Side-chain changes in a minibinder for a GNAT acetyltransferase

The target is a GNAT family N-acetyltransferase from Clostridia.

Target sequence: MIKVIELAKNQHLDNCYRILMQSQLGEVYFADKSPMKMMQKGIENKEIYVCLNQQDEILGFLWVELSGTFDKYPYLHMIVIDENVRGKGIGKKLLSHFEEVITSDYDKVFLMVGDFNKRAKRLYEELDYKVVGMIPNFYKEGVTEYLMYKTKDTIE

Starting binder: KSKEERKEEMKKRFEKAREYLENAFEEVVKDHGLSRALTEAGRNKMDEIYRAYAKKAEKADDEDEENEAYRRFVIEVFLLIYLIQERAKK

Backbone model:
């Protein structure tokens, strides 16, 4: 049961780190390097949002860069769900919060998704994200990243 | 790895991505018949973005800052190419 989605605080860092490192994203992107310093900066820059249950336990988090490219389009850097609570629609609720609350003033949003992450890519496609382009070996050798976007003016 | 080895690897990543993105832009030029003026403006802007972020990565204190500069470089060039392509469709 989701209580609230709110900006992460320093006290959330260790648990967000653990959730990320236990995920497929952690396995693929961070096996050889720690994201801890990067995540700390993300919290300090007010870019990370945590999803909390009634016991204030972290169910997942999302990472948004509102001043993304050209200071015009938000970029969804990461969305990560605690492995123990997957399959309960938390990812879709985090994406709804991203689209409807965090980026409410923007008509377009962008993200990248690695080719190994087929479940996330299918979810984005179900939510009307379109592939804009792809770049092989962008962050990790052997991984192709899909750049996707959504125009939110279709609310009507 | 030494700091200098990481900087050299990052420089190679920037150059590889630059080449890929330049080829992607040239496909847009060809496919949409962009004017000479728009093509030159696009190339100049891509080069400007490349130099700014490559310089930022060279001056970065640690690997996370280097990776952020690299990511922003690639995203901004892709978005530039996308926006030019969308404009050409009109």
């Amino acid at each position: 049961m989701i209580k609230v989605i709110e900006l992460a605080k320093n006290q959330h860092l260790d648990n967000c780190y653990r959730i990320l490192m236990q995920s497929q994203l952690g396995e693929v992107y961070f096996a050889d390097k720690s994201p801890m310093k990067m995540m700390q900066k993300g919290i300090e820059n007010k870019e990370i949002y945590v999803c909390l249950n009634q016991q204030d336990e972290i169910l997942g988090f999302l990472w948004v860069e509102l001043s993304g490219t050209f200071d015009k389009y938000p970029y969804l850097h990461m969305i990560v769900i605690d492995e123990n609570v997957r399959g309960k629609g938390i990812g879709k609720k985090l994406l709804s919060h991203f689209e409807e609350v965090i980026t409410s003033d923007y008509d377009k949003v962008f993200l990248m998704v690695g080719d190994f992450n087929k479940r996330a890519k299918r979810l984005y496609e179900e939510l009307d994200y379109k592939v804009v382009g792809m770049i092989p070996n962008f962050y990790k050798e052997g991984v192709t990243e899909y750049l996707m976007y959504k125009t939110k003016d279709t609310i009507e | 790895k030494s700091k200098e080895e990481r900087k050299e690897e990052m420089k190679k990543r920037f150059e590889k991505a630059r080449e890929y993105l330049e080829n992607a832009f040239e496909e847009v030029v060809k496919d949409h018949g962009l004017s000479r003026a728009l093509t030159e403006a696009g190339r100049n802007k891509m080069d400007e973005i490349y130099r700014a972020y490559a310089k930022k990565a060279e001056k970065a204190d640690d690997e996370d800052e280097e990776n952020e500069a690299y990511r922003r470089f690639v995203i901004e060039v892709f978005l530039l190419i996308y926006l030019i392509q969308e404009r050409a469709k009109k």

All structures and outcomes here are computed rather than measured, with each design ranked by a model's assessment of its interface.

The first design puts tyrosine in place of the binder's Leu79, in helix 3, and ranks far higher than the start. Leucine lies against the target's Thr69, Phe70 and Phe110. Tyrosine gives up Thr69 but also reaches Lys108 and Tyr149, suggesting that a long aromatic side chain covers this patch better. This design becomes the reference, the best so far, on which new substitutions are made.

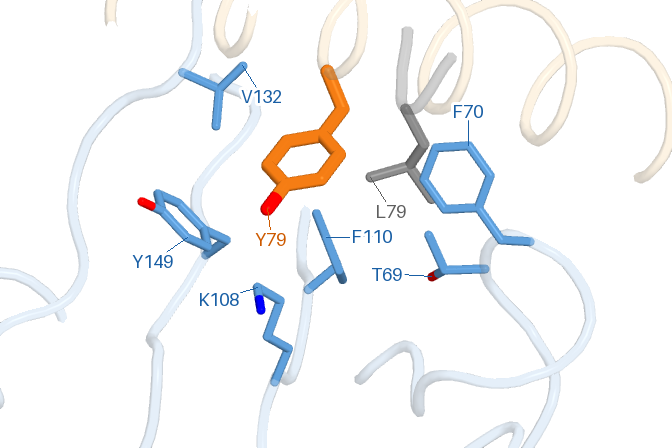
Tyrosine (new, orange) in place of Leu79 (old, gray), with the target's Phe70, Lys108, Phe110 and Tyr149 in blue. Throughout, dashed lines are the polar contacts of just the one model drawn; the text counts only contacts that most of the models share.

Aspartate in place of Ile75, also in helix 3, ranks far lower. Isoleucine nestles among the target's Tyr75, Met112 and Leu147. The aspartate design cannot be placed reliably, so its contacts are unknown, but burying a charge in such greasy surroundings is probably costly.

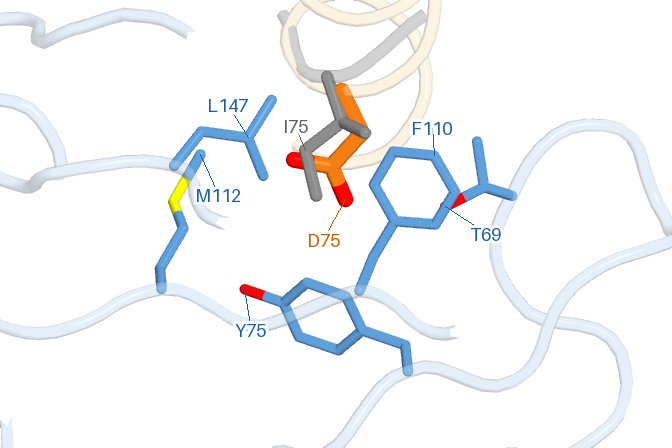
Aspartate in place of Ile75, with the target's Tyr75, Met112 and Leu147.

With methionine in place of Asn67, earlier in the same helix, the design ranks higher. Asparagine only grazes the target's Lys33, whereas methionine rests against its Tyr139, a plausible partner for a flexible, nonpolar side chain. The binder's Arg13 also gains a hydrogen bond to the Tyr139 backbone. Met67 joins Tyr79 in the reference.

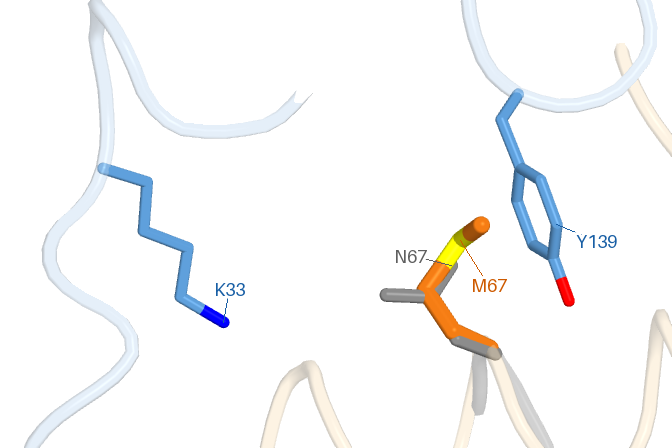
Methionine in place of Asn67, with the target's Lys33 and Tyr139.

Leucine in place of Asp64, near the start of helix 3, leaves the ranking about level. Contact with the target's Met38 survives, while a salt bridge to its Lys33 goes, so that bridge seems dispensable. The reference stays.

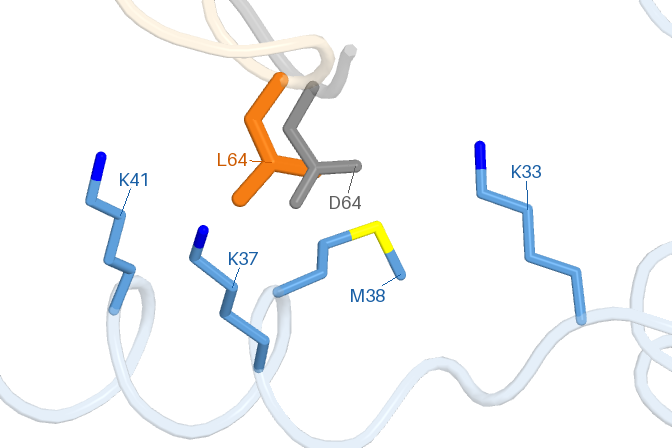
Leucine in place of Asp64, with the target's Lys33 and Met38.

Arginine in place of Asp62, in the loop before helix 3, also ranks about the same. A salt bridge with the target's Lys41 gives way to neighboring positive charges, and the binder's Glu63 and Asp64 lose their bridges to the target's Lys33. These charge pairs apparently contribute little.

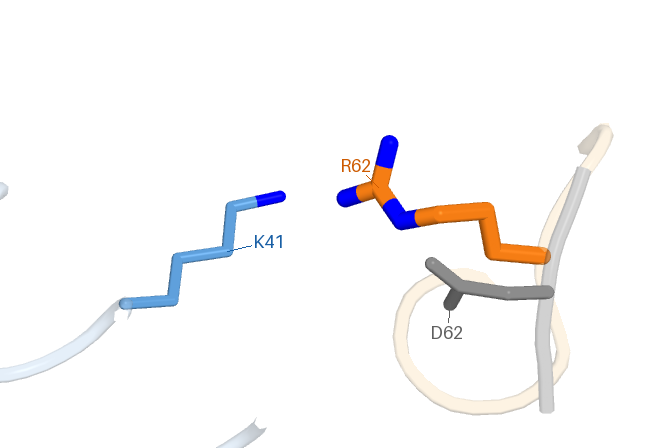
Arginine in place of Asp62, with the target's Lys41.

The next design combines leucine in place of Arg13, in helix 1, with lysine in place of Arg72, in helix 3, and ranks lower. Arg13 hydrogen-bonds to the backbone of the target's Phe138 and Tyr139, which leucine's side chain cannot do. Lysine still touches the target's Gly68 but loses arginine's hydrogen bond to Ser67 and salt bridge to Asp71. Either substitution could be responsible.

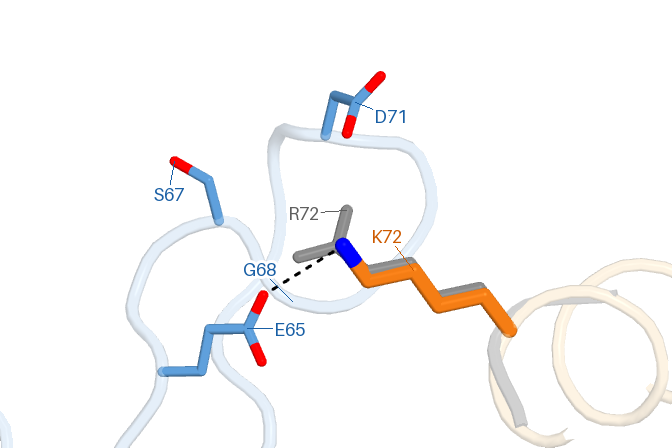
Lysine in place of Arg72, with the target's Ser67, Gly68 and Asp71.

The ranking also falls with alanine in place of Glu76, in helix 3. Both residues touch the target's Phe70, but only glutamate hydrogen-bonds to its backbone. That bond may help seat the helix against the target's loop.

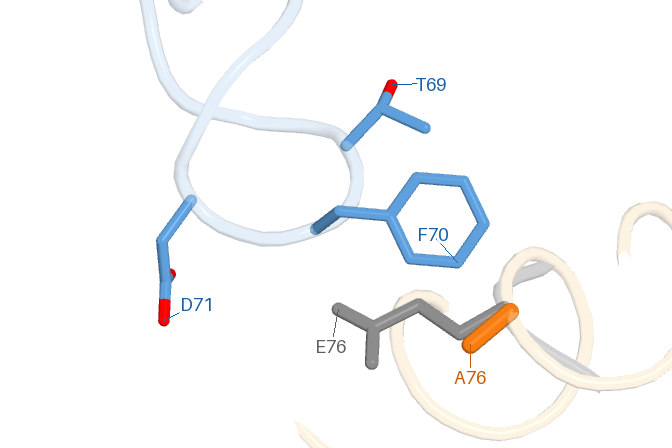
Alanine in place of Glu76, with the target's Thr69, Phe70 and Asp71.

Histidine in place of Arg72, together with leucine in place of Tyr82 further along helix 3, ranks lower. Histidine trades the links to the target's Ser67 and Asp71 for a hydrogen bond to its Gly68 backbone. Leucine keeps contact with the target's Val132 and Tyr149 but lacks tyrosine's hydrogen bond to the latter. The binder's Glu76 also loses its backbone bond, and Tyr79 slips off the target's Tyr149. The drop cannot be assigned to one substitution.

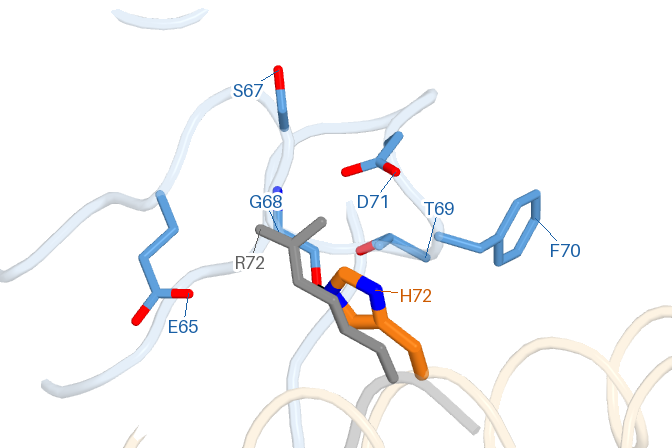
Histidine in place of Arg72, with the target's Ser67, Gly68 and Asp71.

Glycine in place of Ala17, in helix 1, makes little difference to the ranking. Alanine only brushes the target's Ile135, and glycine has no lasting contact, so there seems little to lose here. Elsewhere, some polar contacts give way and some packing appears.

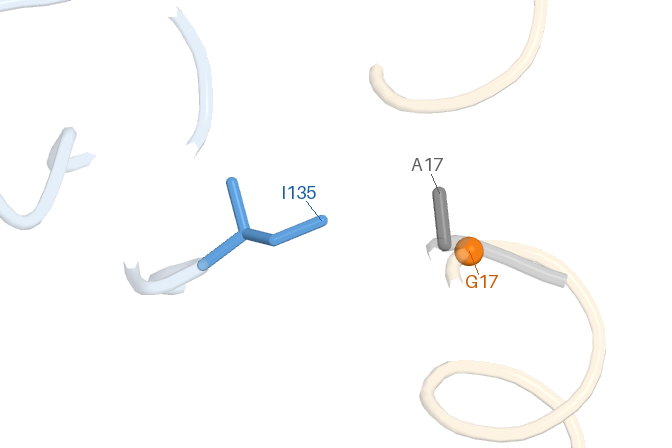
Glycine in place of Ala17, with the target's Ile135.

Leucine in place of Tyr79, restoring the original residue, ranks far lower. It holds on to the target's Phe70 and Phe110 but no longer meets Lys108 or Tyr149, supporting the idea that tyrosine's reach matters.

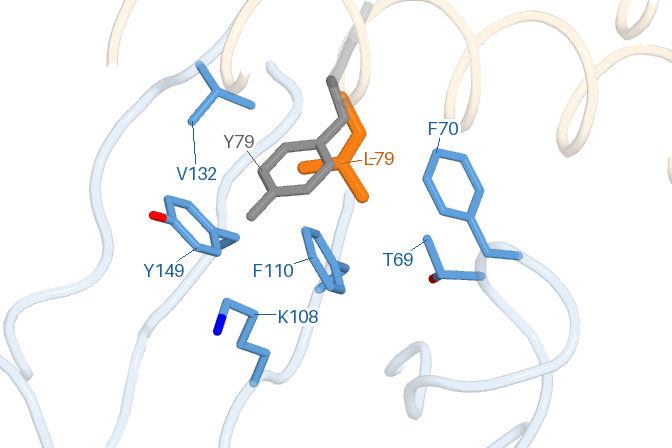
Leucine in place of Tyr79, with the target's Phe70, Lys108, Phe110 and Tyr149.

A design with tryptophan in place of Tyr82 ranks roughly level with the reference. The larger ring still lies on the target's Val132 and Tyr149, without the hydrogen bond to Tyr149. Aromatic packing seems to be enough here.

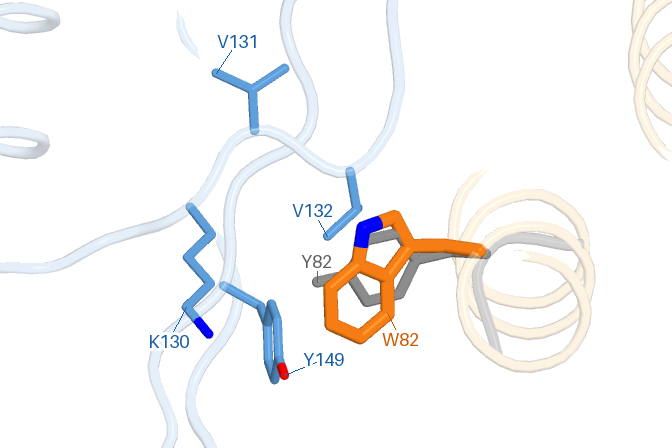
Tryptophan in place of Tyr82, with the target's Val132 and Tyr149.

Threonine in place of Tyr79 ranks far lower. Like leucine, it touches the target's Phe70 and Phe110 but misses Lys108 and Tyr149, and some polar contacts shift elsewhere. Threonine has a hydroxyl too, so tyrosine's advantage more likely comes from its ring and length.

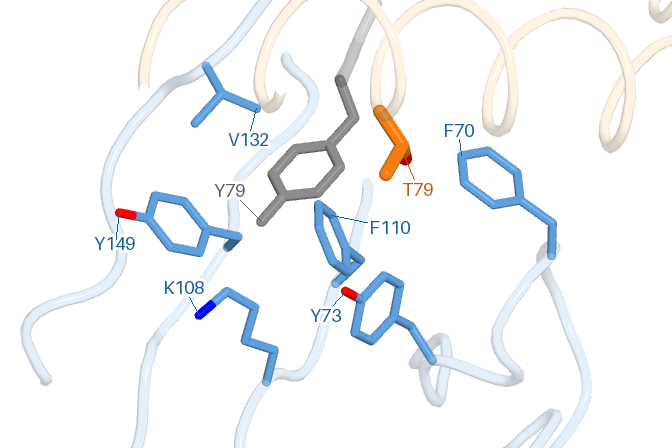
Threonine in place of Tyr79, with the target's Phe70, Lys108, Phe110 and Tyr149.

With histidine in place of Asp64, the ranking barely moves. The salt bridge to the target's Lys33 disappears, and histidine leans on its Met38 and Lys41. As with leucine, this position appears tolerant.

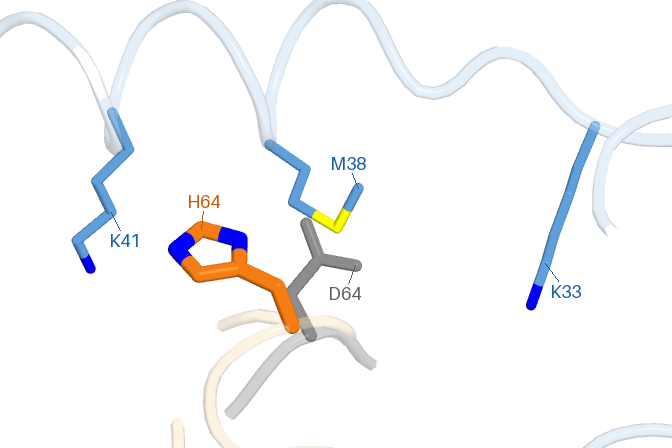
Histidine in place of Asp64, with the target's Lys33, Met38 and Lys41.

Alanine in place of Lys1, paired with histidine in place of Ile75, ranks far lower. Neither residue at the binder's N-terminus has a stable target contact, which makes histidine the likelier cause, though it is not tested alone. It touches the same target residues as isoleucine, Tyr75, Met112 and Leu147, but the binder's Glu76 loses its backbone bond and Tyr79 leaves the target's Tyr149. A bulky polar ring may fit poorly and disturb its neighbors.

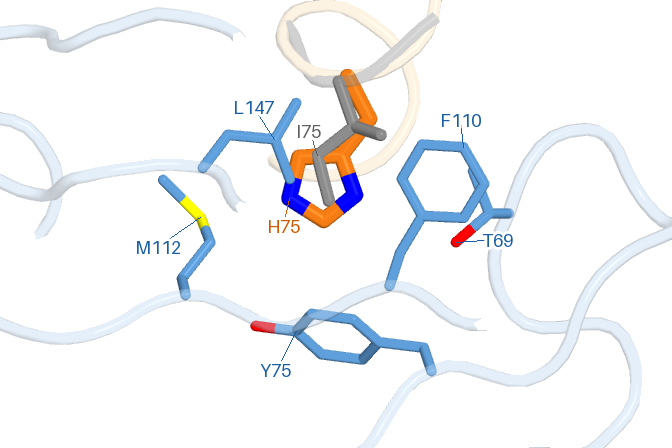
Histidine in place of Ile75, with the target's Tyr75, Met112 and Leu147.

Phenylalanine in place of Arg72 ranks about the same. Arginine's bonds to the target's Ser67 and Asp71 go, as does the backbone bond from the binder's Glu76. The ring lies against the target's Gly68 and Phe70, and the binder's Ile75 now touches Phe70 too. Added packing may offset the lost polar contacts, and arginine is evidently not essential here.

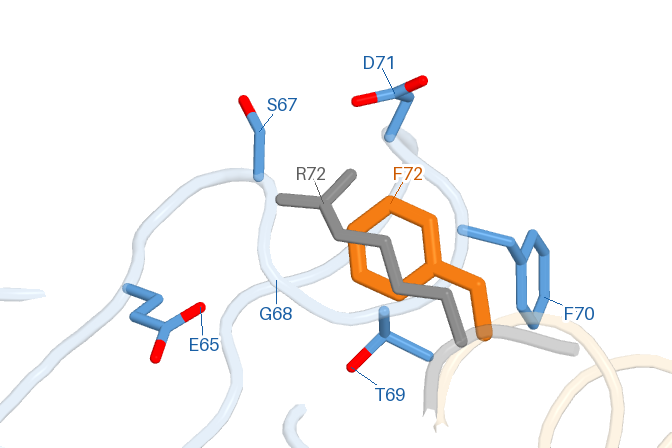
Phenylalanine in place of Arg72, with the target's Ser67, Gly68, Phe70 and Asp71.

Arginine in place of Glu68, in helix 3, together with threonine in place of Ile75, ranks higher. Glutamate sits near a like charge, the target's Glu65, whereas arginine forms salt bridges with the target's Glu47 and Glu65. Threonine keeps only Leu147 among isoleucine's target partners. Turning repulsion into attraction is a plausible source of the gain, with the small, uncharged, branched threonine tolerated, but neither substitution is tested alone. Both are kept.

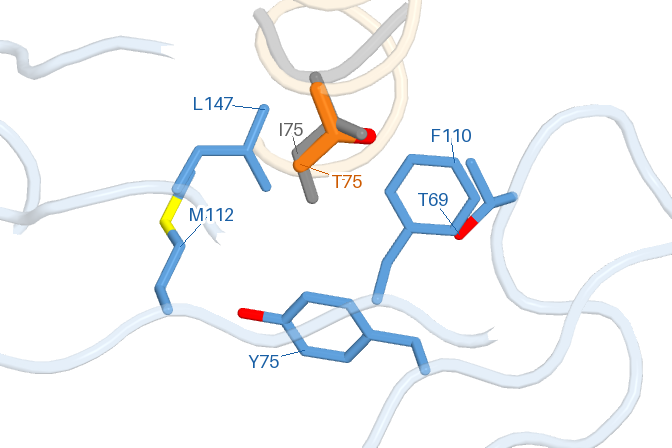
Threonine in place of Ile75, with the target's Tyr75, Met112 and Leu147.

This design is the best overall. It carries Met67, Arg68, Thr75 and Tyr79, ranks far higher than the start, and has a confidently predicted interface.

Final binder: KSKEERKEEMKKRFEKAREYLENAFEEVVKDHGLSRALTEAGRNKMDEIYRAYAKKAEKADDEDEEMRAYRRFVTEVFYLIYLIQERAKK

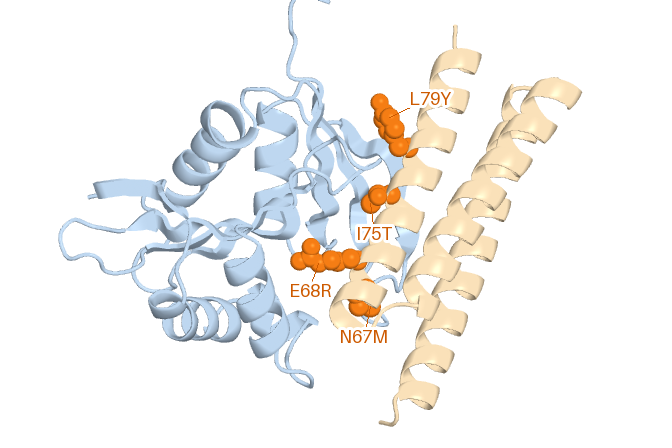
The final complex, with the target pale blue, the binder pale orange and side chains that differ from the start as orange spheres.

The predictions favor a binder that lays helix 3 across the target's strands and neighboring loops. The clearest preference is tyrosine at binder position 79, spanning the target's Phe70, Lys108, Phe110 and Tyr149. Methionine at 67 suits the target's Tyr139, glutamate at 76 suits its Phe70 backbone, and either tyrosine or tryptophan serves at 82. Arginine at 68, facing the target's acidic patch, is favored in combination with threonine at 75, where isoleucine also fits.

The binder's Tyr20, Tyr70, Val74 and Phe78 contact the target's stretch from Gly133 to Phe138, and Arg71 pairs with its Glu65, though none of these is varied. Arg13 may be worth keeping for its backbone hydrogen bonding, while binder positions 17, 62 and 64 look flexible and 72 accepts phenylalanine. The predictions disfavor leucine or threonine at 79, alanine at 76, and aspartate, and probably histidine, at 75.